# Mutating a minibinder against a Pseudomonas BamE domain protein

The target is the outer membrane protein assembly factor BamE domain-containing protein from Pseudomonas fluorescens.

Target sequence: MSNLLLVTLAALTTLTACSSAQEEIYRDQPLVAKVSTGMSKQQVIDIGGQPVAVSNRTENPGSCLDYQLSQAGQRQAYHISLDARDKVDHQGFTDCAGWALREQADKERRENSGGGY

Starting binder: NLHFHIIIIKILIILIKIKMKEYKKLKKEIFEDYKNGKDNKETERKVARLSQLKEFMQQAQKAAEEHAKAMAEEGEEGKKEAKKLLKEVKAALQ

Modelled complex:
Amino acid sequence: MSNLLLVTLAALTTLTACSSAQEEIYRDQPLVAKVSTGMSKQQVIDIGGQPVAVSNRTENPGSCLDYQLSQAGQRQAYHISLDARDKVDHQGFTDCAGWALREQADKERRENSGGGY
Amino acid sequence: NLHFHIIIIKILIILIKIKMKEYKKLKKEIFEDYKNGKDNKETERKVARLSQLKEFMQQAQKAAEEHAKAMAEEGEEGKKEAKKLLKEVKAALQ
């Protein structure tokens, strides 16, 4: 009984989270503070631990690591994107699906403005 | 109480349907922002909201599954109803 109430209550409270500037809130998190472009996958894991999920990128070669950050009673998806050589080429405050959406949109933008396809 | 679990799962299904509708609308808005080269503070707020909606729906699904598990432990009628309601939960997440 009490476990079911806790799970139900947790679901209801997630929508009250404040959407302030995430870089300010999470700046001291190891993945945010220490990961930079060109780092290897192993360096990222050494900094932030095992990701919650790993996926293949669709618009570019490589993979994407899903992380879940926690700060001040809030949870925040964070991604580390890796190129074909397992080197960091992007990071940000979405899950990997959100990064894939951005990559798809950027591809369409380039095709519409530069290539005329 | 079987009836209690059914009511809670049905409420969760309604909430999931409402938030899935907002999620799809917001995802479309963000995609159009990116296509137009727009990635300002407003776009960032939309992305943060999208993540919050996804988290809500995942937690609501988990809650519904736990209530359904409790229903299944009450007997054969509970198992049958739990299966039906979980099918509705999965449909709401479409």

Every structure and binding outcome here comes from a model, and none has been measured.

## The binder's first helix and the patch around target L101

Change: F31->L + A60->P + E66->A. Predicted effect on the binder's hold: far looser than the starting design, which is the template until a mutant beats it. Binder F31, on the first helix, lies against target L101, Q104, A105 and E108, while A60 and E66 on the second helix only graze target A11 and L4. The mutant cannot be placed reliably. Losing the ring could hurt, as could a proline inside a helix, but these effects are not separated here.

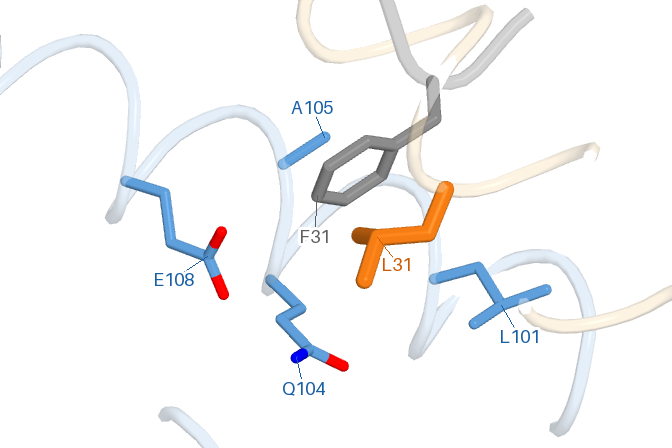
F31->L beside target L101, Q104, A105 and E108, with the old side chain gray, the new one orange and target residues blue. In every panel, a dashed line is a polar contact in that particular model; the discussion ignores those that don't recur across predictions.

The K27->L mutant looks like a much worse binder than the template in the model. Binder K27 rests against target L101, so leucine might seem a natural partner, yet no dependable binding position emerges. Lysine offers a flexible carbon chain with a water-friendly tip, which may suit this spot, though the contacts don't explain so large a loss.

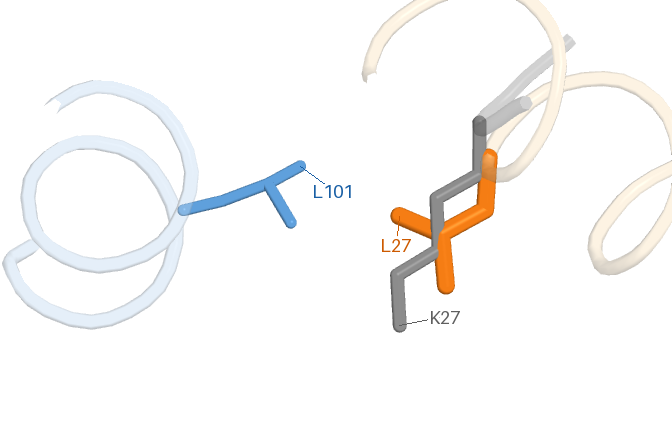
K27->L beside target L101.

The predicted binding of K19->F + K27->I + E55->Y underperforms the template. Binder K19 touches target L15, whereas F19 finds no lasting partner. Binder I27 keeps the contact with target L101. On the second helix, Y55 lies against target R75 but cannot form the salt bridge that E55 makes. The binder also shifts, and any of the three mutations may contribute.

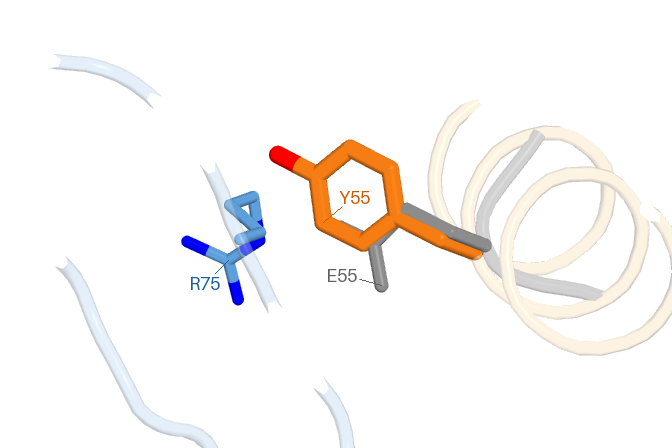
E55->Y beside target R75, with the old binder laid onto the new pose.

## The second helix opposite target D95 and R75

Expected effect on affinity, K54->W: strongly detrimental. Binder K54 forms a salt bridge with target D95, and with tryptophan there the model finds no convincing complex. The likely cost is the missing positive charge, perhaps compounded by the bulk of the ring.

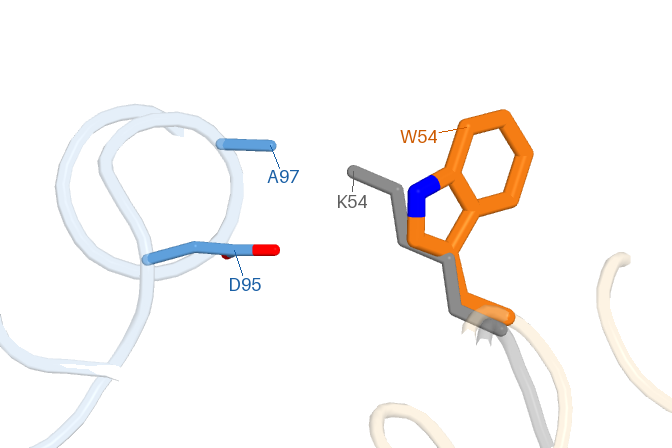
K54->W beside target D95 and A97.

Q59->D appears to improve modelled binding to the target. Binder Q59 leans on target A11, while D59 forms a salt bridge with target R75. A negative carboxylate plausibly suits that arginine better than a neutral amide does. Binder E55, the arginine's earlier salt-bridge partner, now simply lies against it. This mutant becomes the template.

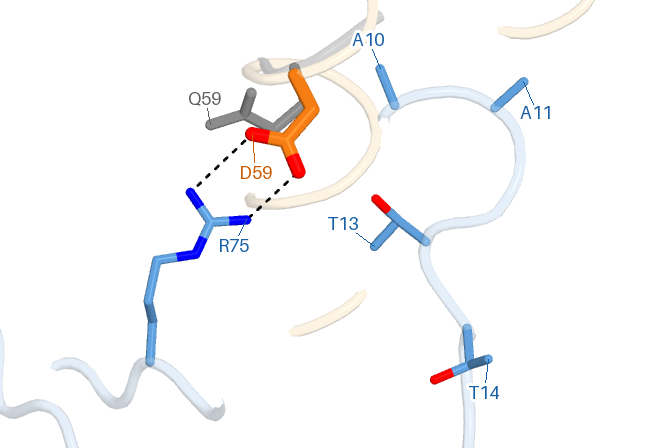
Q59->D beside target A10, A11, T13, T14 and R75.

## Aromatic contacts and the target's N-terminal stretch

Note on F4->E + F31->L + F56->N: it greatly weakens predicted affinity. Binder position 4 has no stable target contact before or after. Binder L31 still reaches target Q104 and A105 but loses L101 and E108, and polar N56 gives up the hydrophobic contact between binder F56 and target L15. The binder adopts a different placement, possibly because packing is reduced on both helices at once.

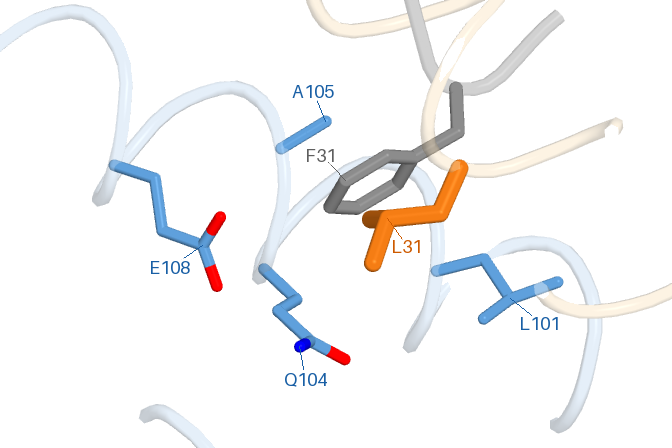
F31->L beside target L101, Q104, A105 and E108.

Change: H67->W. Computed effect on the binder's hold: neither tighter nor looser. Binder H67, far along the second helix, only brushes target L4 in the template. Tryptophan settles against that leucine and hydrogen-bonds to target T8. These added contacts bring no clear benefit, so the template keeps histidine.

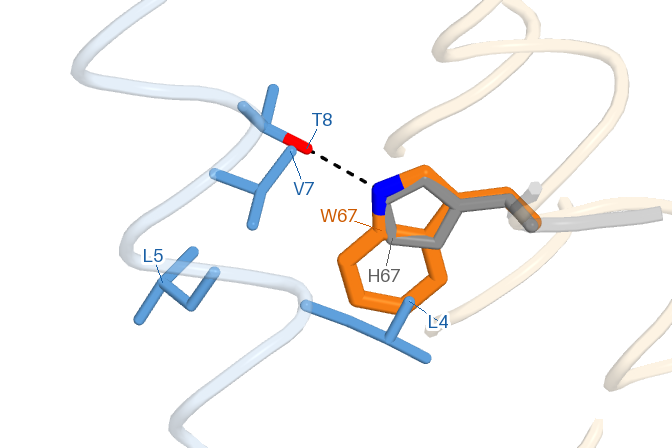
H67->W beside target L4, L5, V7 and T8.

The R49->L + Q52->I + D59->R mutant looks like a far worse binder than the template in the prediction. Binder position 49 loses a faint contact with target L15, and position 52 trades light contacts along target L15 to C18 for packing against T14. Binder R59 hydrogen-bonds to the backbone of target A10 and touches A11, but it also puts a positive charge close to target R75. Turning a salt bridge into a repulsion is a plausible cause, although the other two mutations may share the blame.

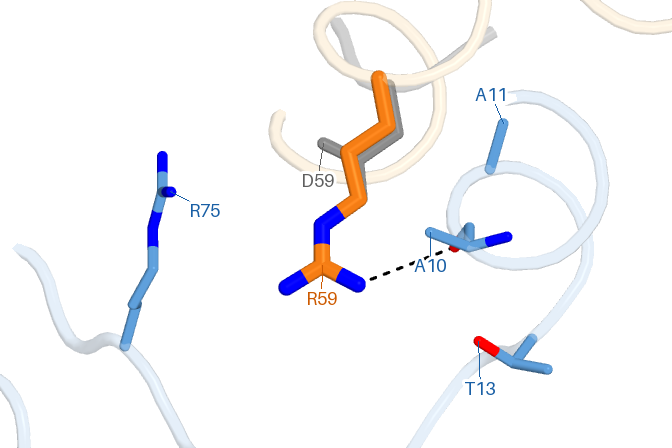
D59->R beside target A10, A11, T13 and R75.

With F31->L alone, modelled binding underperforms the template by a wide margin. Binder F31 spans target L101, Q104, A105 and E108, and the leucine mutant has no trustworthy placement. This isolates a mutation seen earlier only in combinations and shows that it is enough for a large predicted loss. The broad, flat ring probably covers successive turns of the target helix in a way that a smaller, branched side chain cannot.

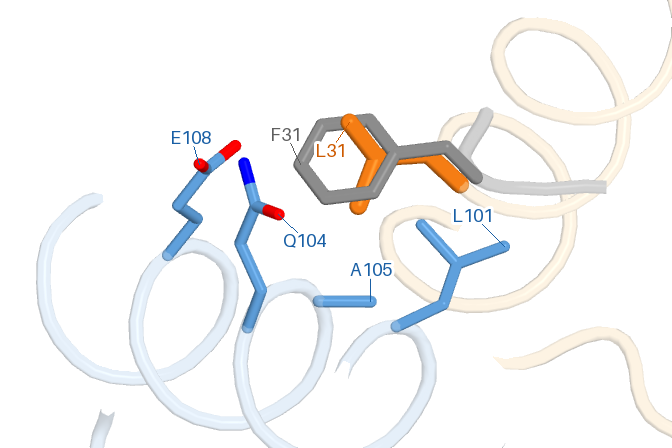
F31->L beside target L101, Q104, A105 and E108.

Effect on affinity, H67->Y: none expected. The marginal contact between binder H67 and target L4 disappears, and the binder shifts. Histidine, tryptophan and tyrosine all fare similarly despite different contacts, which suggests that this position carries little of the interface. The template is unchanged.

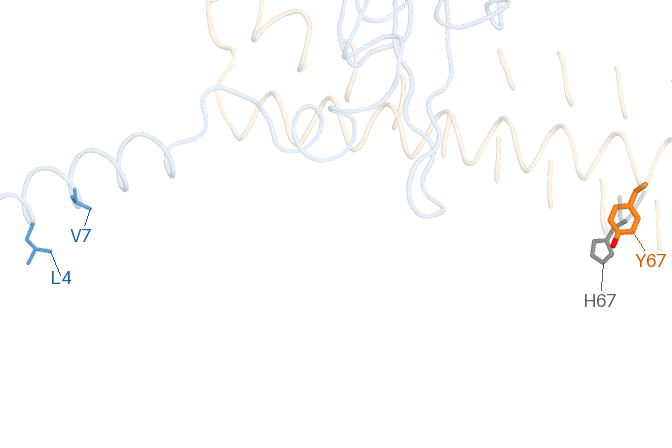
H67->Y beside target L4 and V7.

## The early turns of the second helix

R45->K appears to have no effect on predicted binding. Neither side chain holds a consistent target contact from this site near the start of the binder's second helix. The swap also preserves a long, positive side chain, so there is probably little to disturb. The template keeps R45.

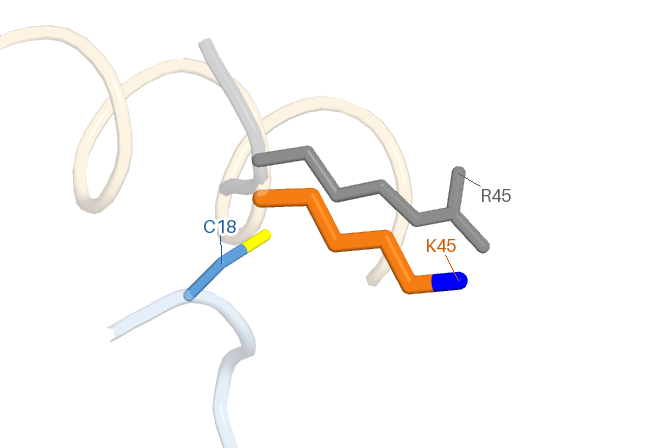
R45->K beside target C18.

Note on Y34->V + K54->N + F56->M: computed affinity falls sharply. In the template, binder Y34 lies against target R102 and A105, binder K54 pairs with target D95, and binder F56 meets target L15. The mutant removes two rings and a charge, and its position on the target becomes uncertain. That fits the earlier loss at binder position 54, but no single mutation can be held responsible.

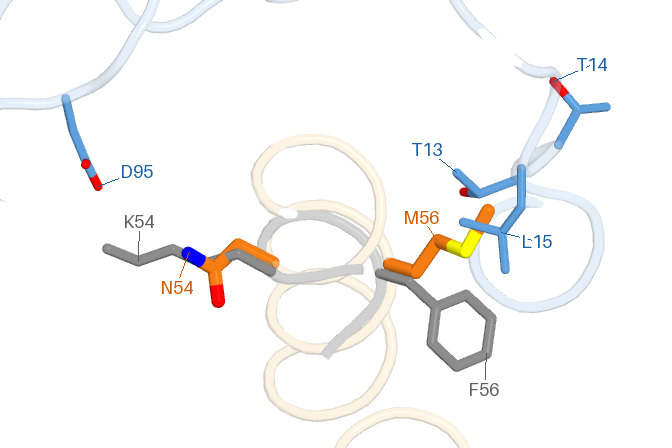
F56->M + K54->N near target T13, T14, L15 and D95, with the mutant laid onto the earlier design's pose.

Change: K27->V + A48->V + K54->A. Predicted effect on the binder's hold: much looser. Again no reliable complex forms in the model. The mutant replaces the binder lysines that meet target L101 and D95, each already sensitive to mutation alone. Binder A48 only skims target C18 and Q22, and any cost of the bulkier valine there cannot be separated from the lysine losses.

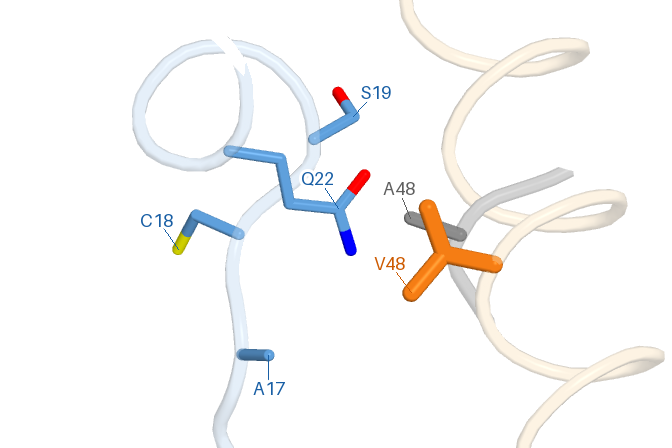
A48->V beside target A17, C18, S19 and Q22.

The V47->A + E55->I + E66->L mutant looks like a better binder than the template in the model. Binder V47 hardly reaches target T94, whereas A47 sits against it and makes a backbone hydrogen bond. Binder I55 only grazes target Q68, R75, Q76 and A77, where E55 rests on the arginine, and binder position 66 loses a faint contact with target N3.

Unchanged neighbours gain contacts too. Binder A48 now nestles against target F93 with a backbone-to-backbone hydrogen bond, and binder S51 hydrogen-bonds to target Q76. One reading is that the smaller alanine lets the helix approach the target's F93 to D95 loop, though none of the three mutations is tested alone. All three enter the template.

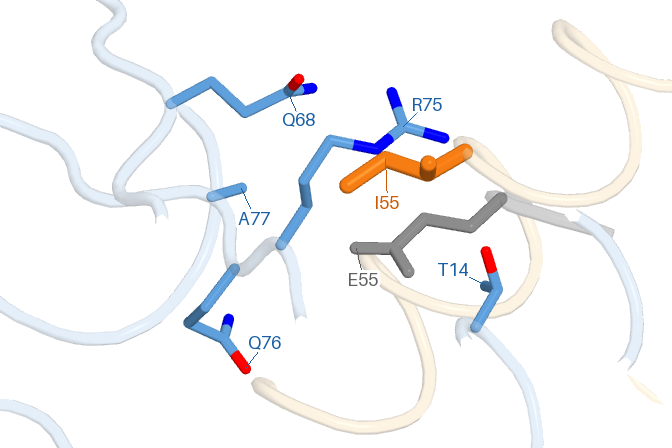
E55->I beside target T14, Q68, R75, Q76 and A77.

The S51->Q mutant's predicted binding falls far short of the new template. Binder S51 hydrogen-bonds to target Q76 and touches T94. Glutamine bonds to target D95 instead, while binder A47 loses its packing and hydrogen bond with target T94, and binder A48 loses its backbone bond with target F93. The longer side chain probably props the helix away from the loop, at a cost that one new hydrogen bond cannot repay.

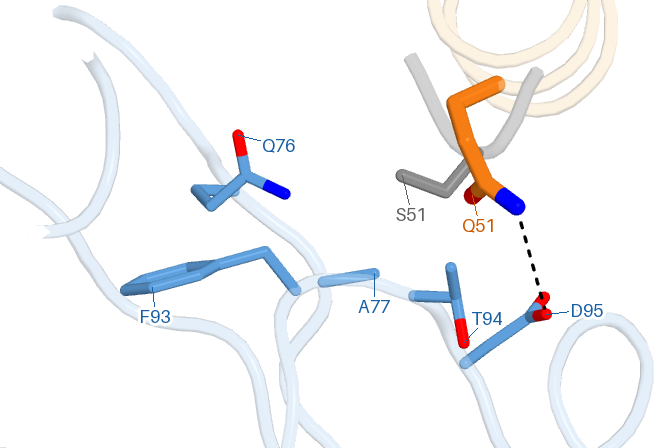
S51->Q beside target Q76, A77, F93, T94 and D95.

Expected effect on affinity, L12->Y + E44->H + Q52->M: detrimental. Binder position 12 has no lasting target contact either way, and H44 loses the slight touch that E44 has with target F93. Binder M52 lacks the amide of Q52, and the hydrogen bond to target Q76 goes. The backbone bonds from binder A47 and A48 to the target loop also disappear. Binder Q52 may help keep the helix seated, but the combination leaves that open, and the template stays.

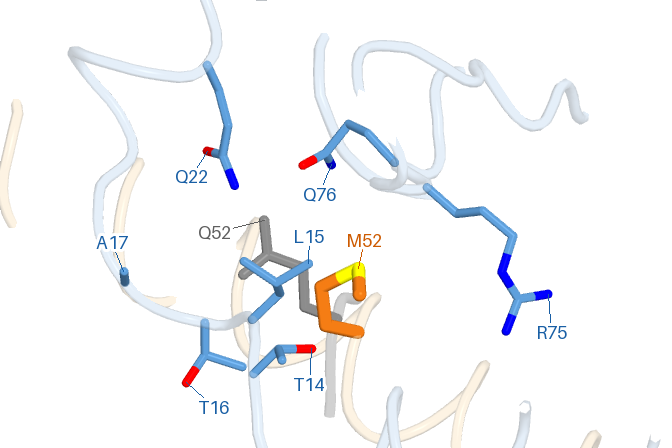
Q52->M beside target T14 to A17, Q22, R75 and Q76.

## The whole interface

The best design is the starting binder with V47->A + E55->I + Q59->D + E66->L. It is predicted to bind far better than the start, and its interface is modelled with confidence.

Final sequence: NLHFHIIIIKILIILIKIKMKEYKKLKKEIFEDYKNGKDNKETERKAARLSQLKIFMQDAQKAAELHAKAMAEEGEEGKKEAKKLLKEVKAALQ

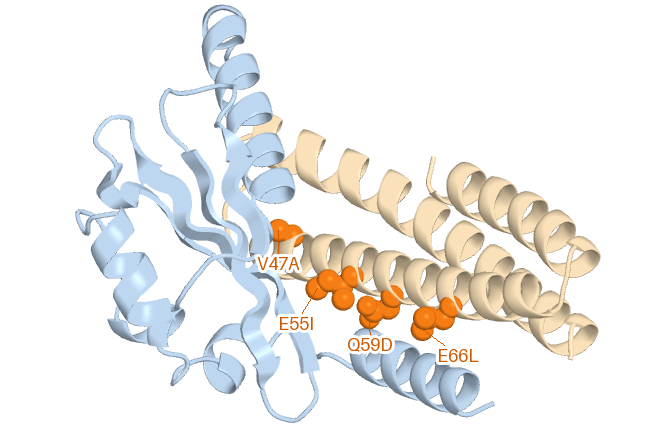
The final complex, with the target pale blue, the binder pale orange and the side chains that differ from the start as orange spheres.

Against the target helix running through L101 to E108, the predictions favor phenylalanine at binder position 31 and lysine at 27. Leucine is a poor substitute at either, so hydrophobicity alone seems insufficient. Binder Y34 extends this patch, flanked by salt bridges from binder K35 to target E108 and binder D39 to target R102.

At the target's F93 to D95 loop and nearby Q76, they favor a close fit: alanines at binder positions 47 and 48, a small hydrogen-bonding serine at 51 and probably glutamine at 52. They also favor complementary charges, with binder K54 facing target D95 and binder D59 facing target R75. Binder K19 and F56 cover target L15, although both are mutated only in combinations.

The predictions disfavor lengthening binder residue 51, removing the ring at 31 or the lysines at 27 and 54, and probably placing a positive charge beside target R75. Binder positions 45 and 67 tolerate the substitutions tried, with no predicted gain.